# Shaping an antibody interface against ribonuclease VapC

The starting design was an antibody Fv that sat across helices and loops of the ribonuclease VapC. Every structure and outcome below came from computational prediction of the complex, not from measurement.

Target sequence: MIRLLLDTDTISLAVRGEGAVRRHLAATPLTELAVSSVTLMELEFGLSLKPARRAAVEAALSLWLPQVTVLDYGPQDALITAHIRVALRQQGQPTQPYDLLNAGMALARGLMLVTHNTREYERVDGLRLADWMGDTI

Starting design: VH: EVQLVESGGGLVKPGGSLKLSCAASGFNFDSGVASWVRQSPEKRLEWVATINPRYGVEYYPDSVKGRFTISRDNAKNTLYLQMSSLRSDDTAIYYCTRGISKDWALAYWGQGTILTVSS VL: DIVVTQSPKFMSTSAGDRVSITCKARQDIGNYLNWYQQKPGQSPKLLIYRASNRFTGVPDRFTGSGSGTDFTLTISSVQSEDVADYFCQQTQSGHSTFGAGTKLELK

Folding the sequences together gives this model.
Amino acid sequence: MIRLLLDTDTISLAVRGEGAVRRHLAATPLTELAVSSVTLMELEFGLSLKPARRAAVEAALSLWLPQVTVLDYGPQDALITAHIRVALRQQGQPTQPYDLLNAGMALARGLMLVTHNTREYERVDGLRLADWMGDTI
Amino acid sequence: EVQLVESGGGLVKPGGSLKLSCAASGFNFDSGVASWVRQSPEKRLEWVATINPRYGVEYYPDSVKGRFTISRDNAKNTLYLQMSSLRSDDTAIYYCTRGISKDWALAYWGQGTILTVSS
Amino acid sequence: DIVVTQSPKFMSTSAGDRVSITCKARQDIGNYLNWYQQKPGQSPKLLIYRASNRFTGVPDRFTGSGSGTDFTLTISSVQSEDVADYFCQQTQSGHSTFGAGTKLELK
């Protein structure tokens, strides 16, 4: 059963071997991990901007990422994202819309969002967060 | 003072339906994560439904998905659990609960209402 | 679902004793573990959330510790009102699960 949605920053930290991220990745069954199609877009964008790094980054990712489920961003994800965006605006705390796409998916699907950018997401009520840079989730 | 009072439990035959209610005071269901948790005769606790009304999401475990529906009525400040296709293993005390903030820890519990599913 | 296993199932102790109840998760759940107390004839009530944070009004003799897969609830000096069932709960995933419980009795 999928439990965790990894964001782009977490994946980048795993490639660079920063913090506890590789330890968490090794301790978690890959069948419980997902990335969104939005995160795949961000990864490909970054690799296309810096093509000299592609071979090294893809080699590091080939050890595990192909076994992780890719979730398509669908209508229910979009609906919940819109509701989050309205609620944050009404609270005077608007967040950049792209940051909310993975938050909306995580809420819609009952997943924990794994991110190093926990500050931006802690305003989303009911969203479970983990930061794999530390030894705790 | 937060209070949660469940009602609507009773004796039902297998395959039957029942709707539980939870009246709240001291807070509103329109702005918090609320859940139903049941406790079997063997005292095992099982989560069975959650609603996050601000964002319009509902969560269910596989054991009840498709059979149970959580809902709320903001005007009455009341949480509901509509149950159908009841089985004997749905026999339990059903608690209405409310989580604290973002941690999903269940800070407030009602006294429970008893559902018995028996032939 | 993430299985959490409590031990012991039963504990008989004397007033004033220090006791520990353990909860073990099958997978790394970080600190997303809560502890509840259920006294005879009452609803559960929250003691500890996020492994180590004491909920409002909970006496400081109750302490939660651990992270990852191994968690402990400690009562530093058991009192007669602590006779209860104790449950852990993981909330790391959207499908939260509870331990089977530990019954604490006084001799």

Residues are numbered sequentially along each chain, not by an antibody scheme. In CDR-H2, heavy-chain Y55 lay among target H83, I84, A87, L107, V124 and D125, while CDR-H3 met the target's E122–R128 stretch. The light chain covered target R3, E32 and M112 and also reached R128.

## 1. Heavy-chain N52H + K102D and light-chain N31K + S93Y

Introduced into the starting design, the first incumbent, these mutations produced a predicted loss in binding. Heavy-chain N52 and K102 had hydrogen-bonded to the target backbone at D125 and E122, and the light-chain S93 backbone to target R128; light-chain N31 had no stable partner. The candidate could not be placed reliably, and no single mutation could be blamed.

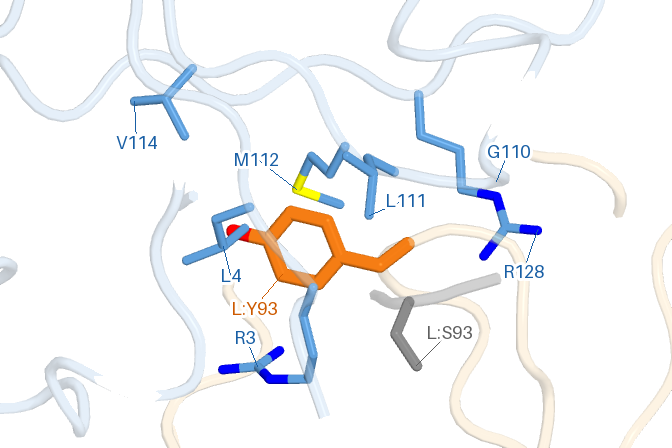
Light-chain S93Y overlaid on the earlier pose near target R3, M112 and R128, with the old side chain gray, the new one orange and target residues blue. These views use one predicted model apiece and draw its polar contacts as dashes; a bond that most other predictions lack is treated as absent in the text.

## 2. Heavy-chain S31G + Y55E + S101G and light-chain G94L

Once these mutations were made, the binder was predicted to grip more loosely than the incumbent. Both serines had only grazed target D125, while light-chain G94 had shared a backbone hydrogen bond with target G110. No dependable pose emerged, but putting a charge in the largely hydrophobic site of heavy-chain Y55 was one plausible cost.

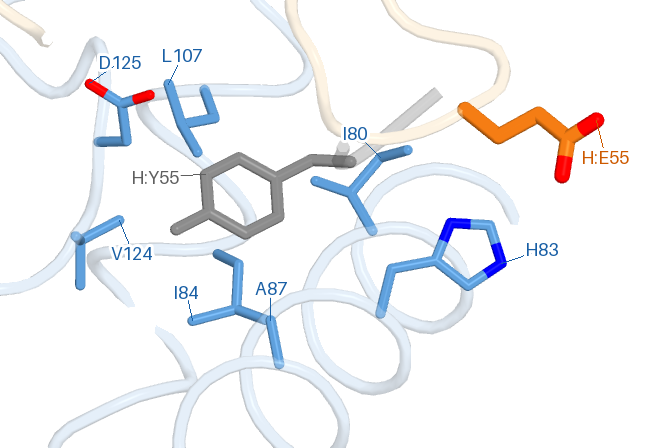
Heavy-chain Y55E overlaid on the earlier pose among target H83, I84, L107 and D125.

## 3. Heavy-chain R54Y

With R54Y, predicted binding weakened. The arginine had rested against target A87, and the tyrosine's placement was uncertain. A flexible, positive side chain may have suited the neighborhood of acidic target D125 better than a rigid ring.

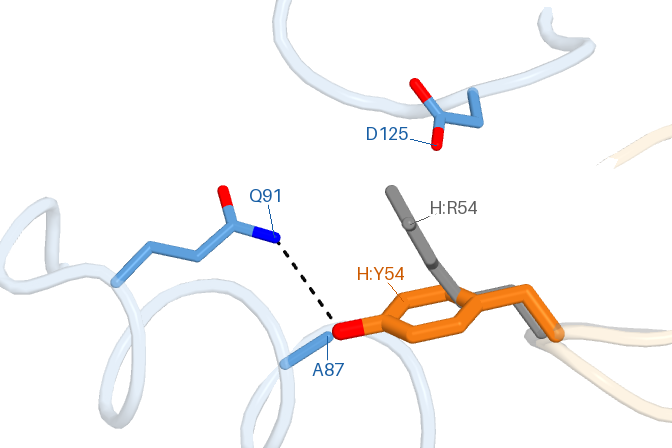
Heavy-chain R54Y beside target A87, Q91 and D125.

## 4. Heavy-chain K102D

Introduced alone, K102D produced a loss in modelled binding. The lysine had donated a hydrogen bond to the target E122 backbone and leaned on D125. The new geometry was unresolved, but aspartate could not donate that bond and was probably repelled by both acidic residues.

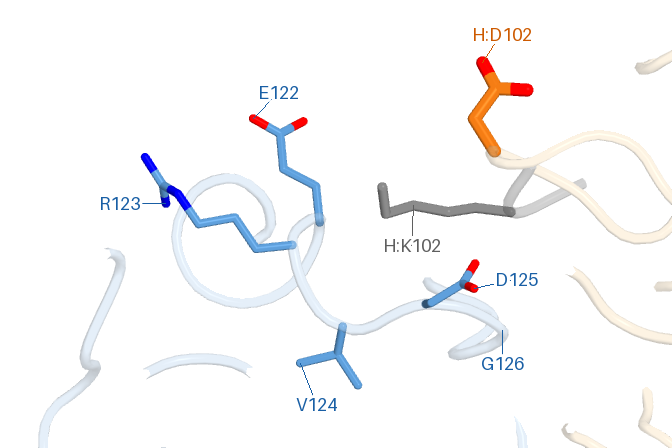
Heavy-chain K102D overlaid on the earlier pose near target E122 and D125.

## 5. Heavy-chain Y55F

Once Y55F was made, the expected grip was looser than the incumbent's. Phenylalanine kept the ring but lacked the hydroxyl that had bonded to the target D125 backbone. That loss was a likely cause, though no reliable pose confirmed it.

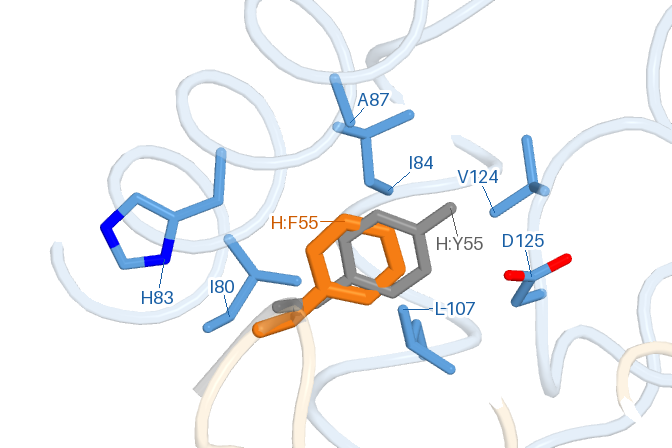
Heavy-chain Y55F among target H83, I84, L107 and D125.

## 6. Heavy-chain K102D + W104Y

With this pair, computed binding weakened, and the candidate's position was uncertain. Heavy-chain W104 had hydrogen-bonded to the target G126 backbone and lain against G126 and R128. Because K102D had already been unfavorable alone, the effect of W104Y remained unknown, except that it offered no rescue.

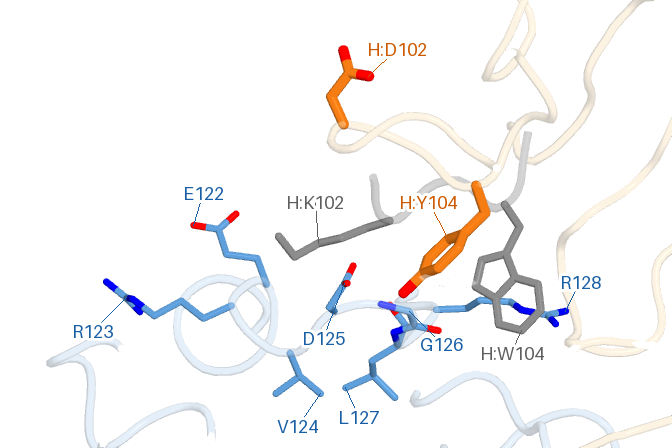
Heavy-chain K102D + W104Y overlaid on the earlier pose along target E122–R128.

## 7. Heavy-chain Y55F + Y59W

Introduced together, these mutations produced a predicted loss in binding, with no trustworthy pose. Heavy-chain Y59 had bonded to the target L107 backbone and touched L107 and G110. The candidate thus gave up both tyrosine hydroxyls, although Y55F alone could have explained the decline.

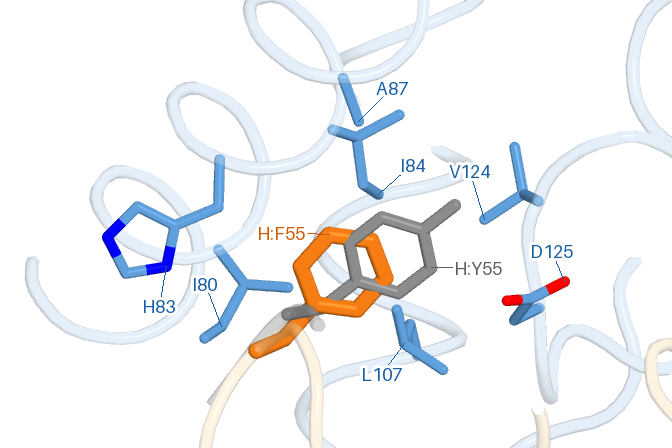
Heavy-chain Y55F near target I80, H83, L107 and D125.

## 8. Heavy-chain Y55W

Once Y55W was made, the modelled grip loosened, and the starting design remained the incumbent. The new contacts could not be established. Since both phenylalanine and tryptophan fell short, the site between target H83 and D125 seemed to prefer tyrosine's combination of ring size and hydroxyl.

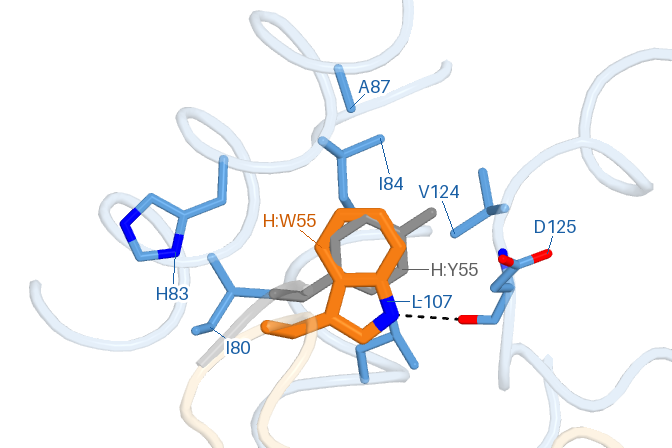
Heavy-chain Y55W among target H83, I84, V124 and D125.

## 9. Light-chain Q92Y

With Q92Y, predicted binding improved, and the candidate became the incumbent. Glutamine had hydrogen-bonded to target R3 and touched R3 and M112. Tyrosine instead lay against target L4, while its backbone bonded to R128.

The ring's hydrophobic contact may have outweighed losses nearby: the backbone bonds from light-chain S93 and G94 to target R128 and G110, and the packing of heavy-chain W104 against target G126.

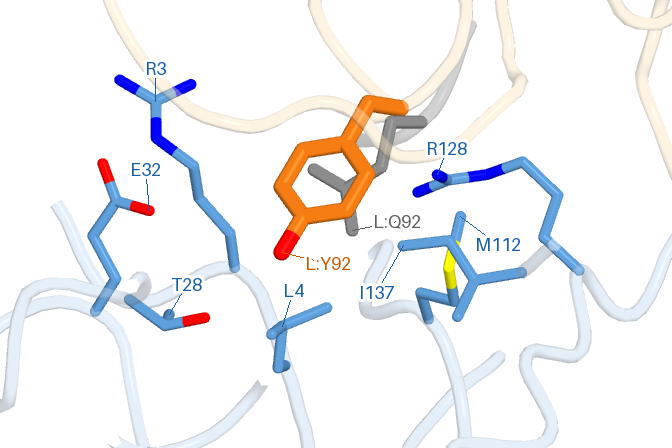
Light-chain Q92Y near target R3, L4, M112 and R128.

## 10. Light-chain G30L

Introduced into the new incumbent, G30L produced no net change in predicted binding and was not kept. Glycine had grazed target I137, and leucine only brushed H24, M112 and A130, perhaps too lightly to matter. Light-chain S93 regained its backbone bond to target R128 without evident benefit.

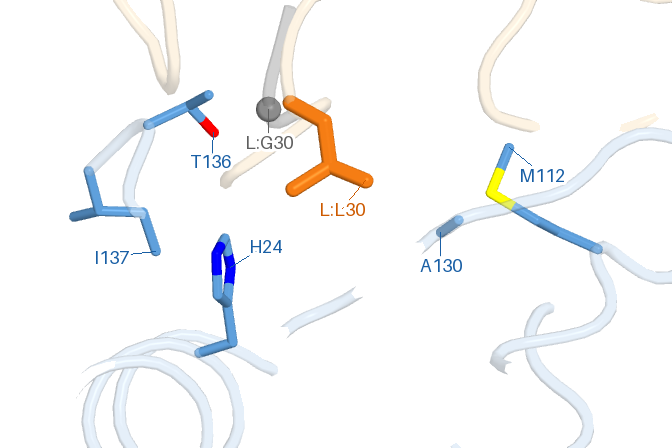
Light-chain G30L near target H24, M112, A130 and I137.

## 11. Light-chain G30L + G94R

Once both mutations were made, the binder was predicted to grip more tightly, and both were carried forward. Light-chain L30 now settled against target H24 and A130. Where light-chain G94 had only skimmed target G110 and R128, arginine pressed against G110 and bonded to the R109 backbone. Heavy-chain R54 lost contact with target A87.

Since G30L alone had been neutral, the gain pointed to G94R, acting either independently or with the leucine.

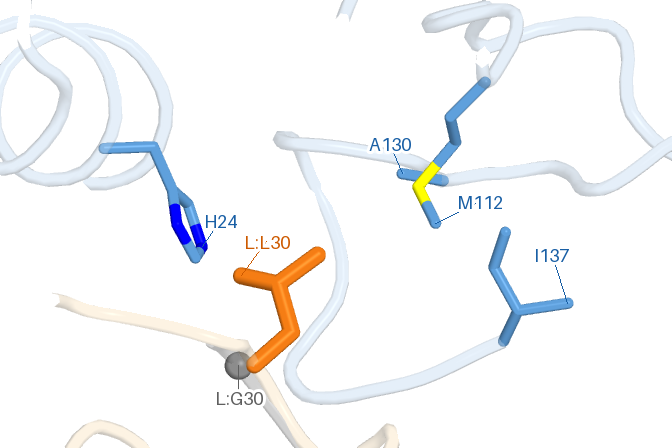
Light-chain G30L beside target H24, M112 and A130.

## 12. Heavy-chain N52V + Y55F + Y59K and light-chain L30Y

With these mutations, modelled binding weakened. Heavy-chain V52 traded a hydrogen bond to the target D125 backbone for packing against D125 and G126. Heavy-chain K59 bonded to the target backbone at A108 instead of L107 and left G110. Light-chain Y30 kept target H24 but lost A130, and light-chain S93 lost the hold it had acquired on target R3.

Heavy-chain F55 actually added contact with target A87 and a backbone bond to H83, and the incumbent's tyrosine had already lacked its D125 hydrogen bond. Richer contacts at one position did not ensure a better candidate.

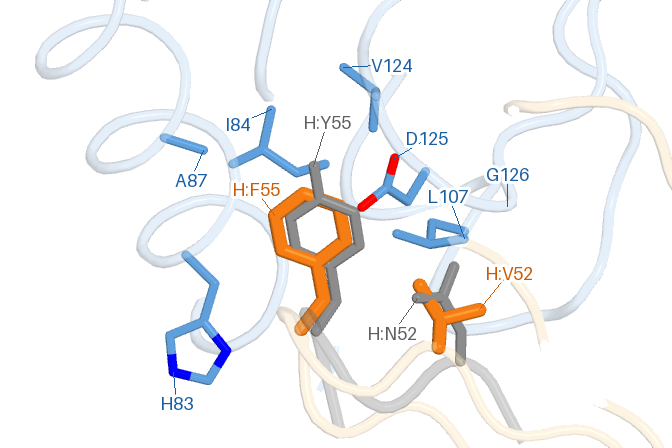
Heavy-chain N52V + Y55F near target H83, L107, D125 and G126.

## 13. Heavy-chain Y59R

Introduced into the incumbent, Y59R produced a large predicted loss in binding. Tyrosine had bonded to the target L107 backbone while covering G110; the arginine candidate had no well-defined pose. A flexible chain probably covered glycine less well than a flat ring, and its charge may have been unwelcome near target R109.

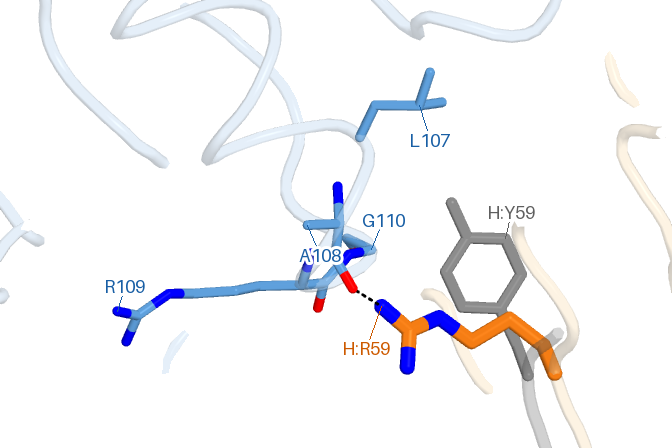
Heavy-chain Y59R beside target L107, A108, R109 and G110.

## 14. Light-chain Y32F

Once Y32F was made, the computed grip tightened, giving a new incumbent. The ring kept its contact with target M112, lost a hydrogen bond to the L129 backbone and gained packing against A130. Removing the hydroxyl may have let it fit this nonpolar patch more closely.

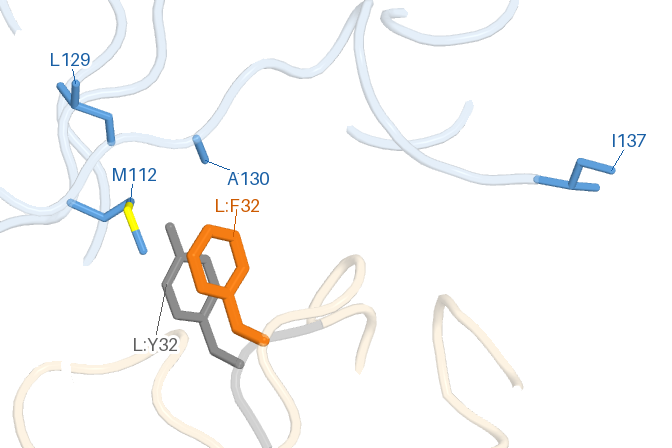
Light-chain Y32F near target M112, L129 and A130.

## 15. Heavy-chain R54K + Y59M + W104Y and light-chain S93W

With these mutations, predicted binding weakened sharply, and no reliable arrangement emerged. In the incumbent, heavy-chain R54 had touched target A87 again and formed a salt bridge with D125. Heavy-chain Y59 and W104 had bonded to the target backbone at L107 and G126, and light-chain S93 to target R3. Disturbing several anchors together plausibly explained the drop, but their shares could not be separated.

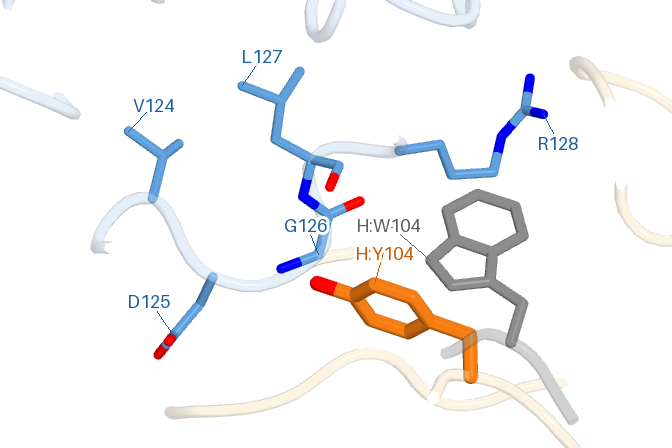
Heavy-chain W104Y overlaid on the earlier pose near target G126, L127 and R128.

## 16. Heavy-chain P53L + R54K + G56D and light-chain N31G

Introduced into the incumbent, these mutations produced a predicted gain in binding, and all were kept. Heavy-chain K54 lay against target D125, without arginine's salt bridge or A87 contact, and heavy-chain Y55 lost target V124. Heavy-chain positions 53 and 56 made no lasting contact before or after, while light-chain position 31 went from grazing target D135 and T136 to grazing only T136. The contacts did not explain the gain.

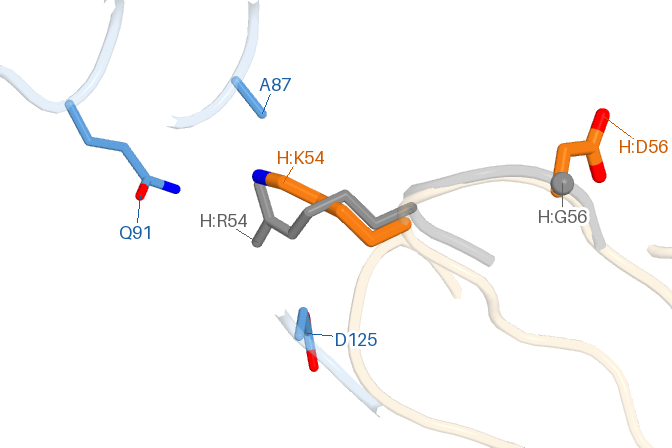
Heavy-chain R54K + G56D near target A87, Q91 and D125.

## The resulting design and its lessons

Candidate 16 was the best overall, with a confidently modelled interface and far better predicted binding than the start. It carried heavy-chain P53L + R54K + G56D and light-chain G30L + N31G + Y32F + Q92Y + G94R.

Final design: VH: EVQLVESGGGLVKPGGSLKLSCAASGFNFDSGVASWVRQSPEKRLEWVATINLKYDVEYYPDSVKGRFTISRDNAKNTLYLQMSSLRSDDTAIYYCTRGISKDWALAYWGQGTILTVSS VL: DIVVTQSPKFMSTSAGDRVSITCKARQDILGFLNWYQQKPGQSPKLLIYRASNRFTGVPDRFTGSGSGTDFTLTISSVQSEDVADYFCQQTYSRHSTFGAGTKLELK

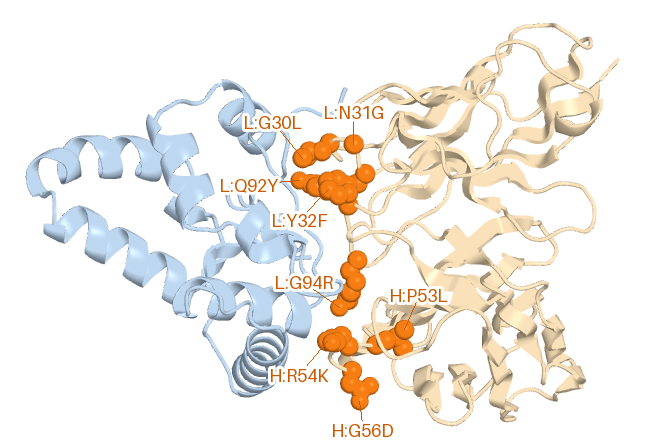
The final complex, with the target pale blue, the binder pale orange and side chains that differ from the start as orange spheres.

On the heavy chain, the predictions favored keeping Y55 among target H83, I84 and L107, Y59 over target G110, and positive K102 near target E122. Heavy-chain N52 and W104 supplied further hydrogen bonds to the target backbone, though neither was tested alone.

On the light chain, they favored aromatic F32 and Y92 against the hydrophobic patch of target L4, M112 and A130. They also favored light-chain R94 beside target G110, accompanied by light-chain L30 against target H24.

The changes they most clearly disfavored lay in the heavy chain: an acid at 102, tyrosine at 54, phenylalanine or tryptophan at 55 and, especially, arginine at 59.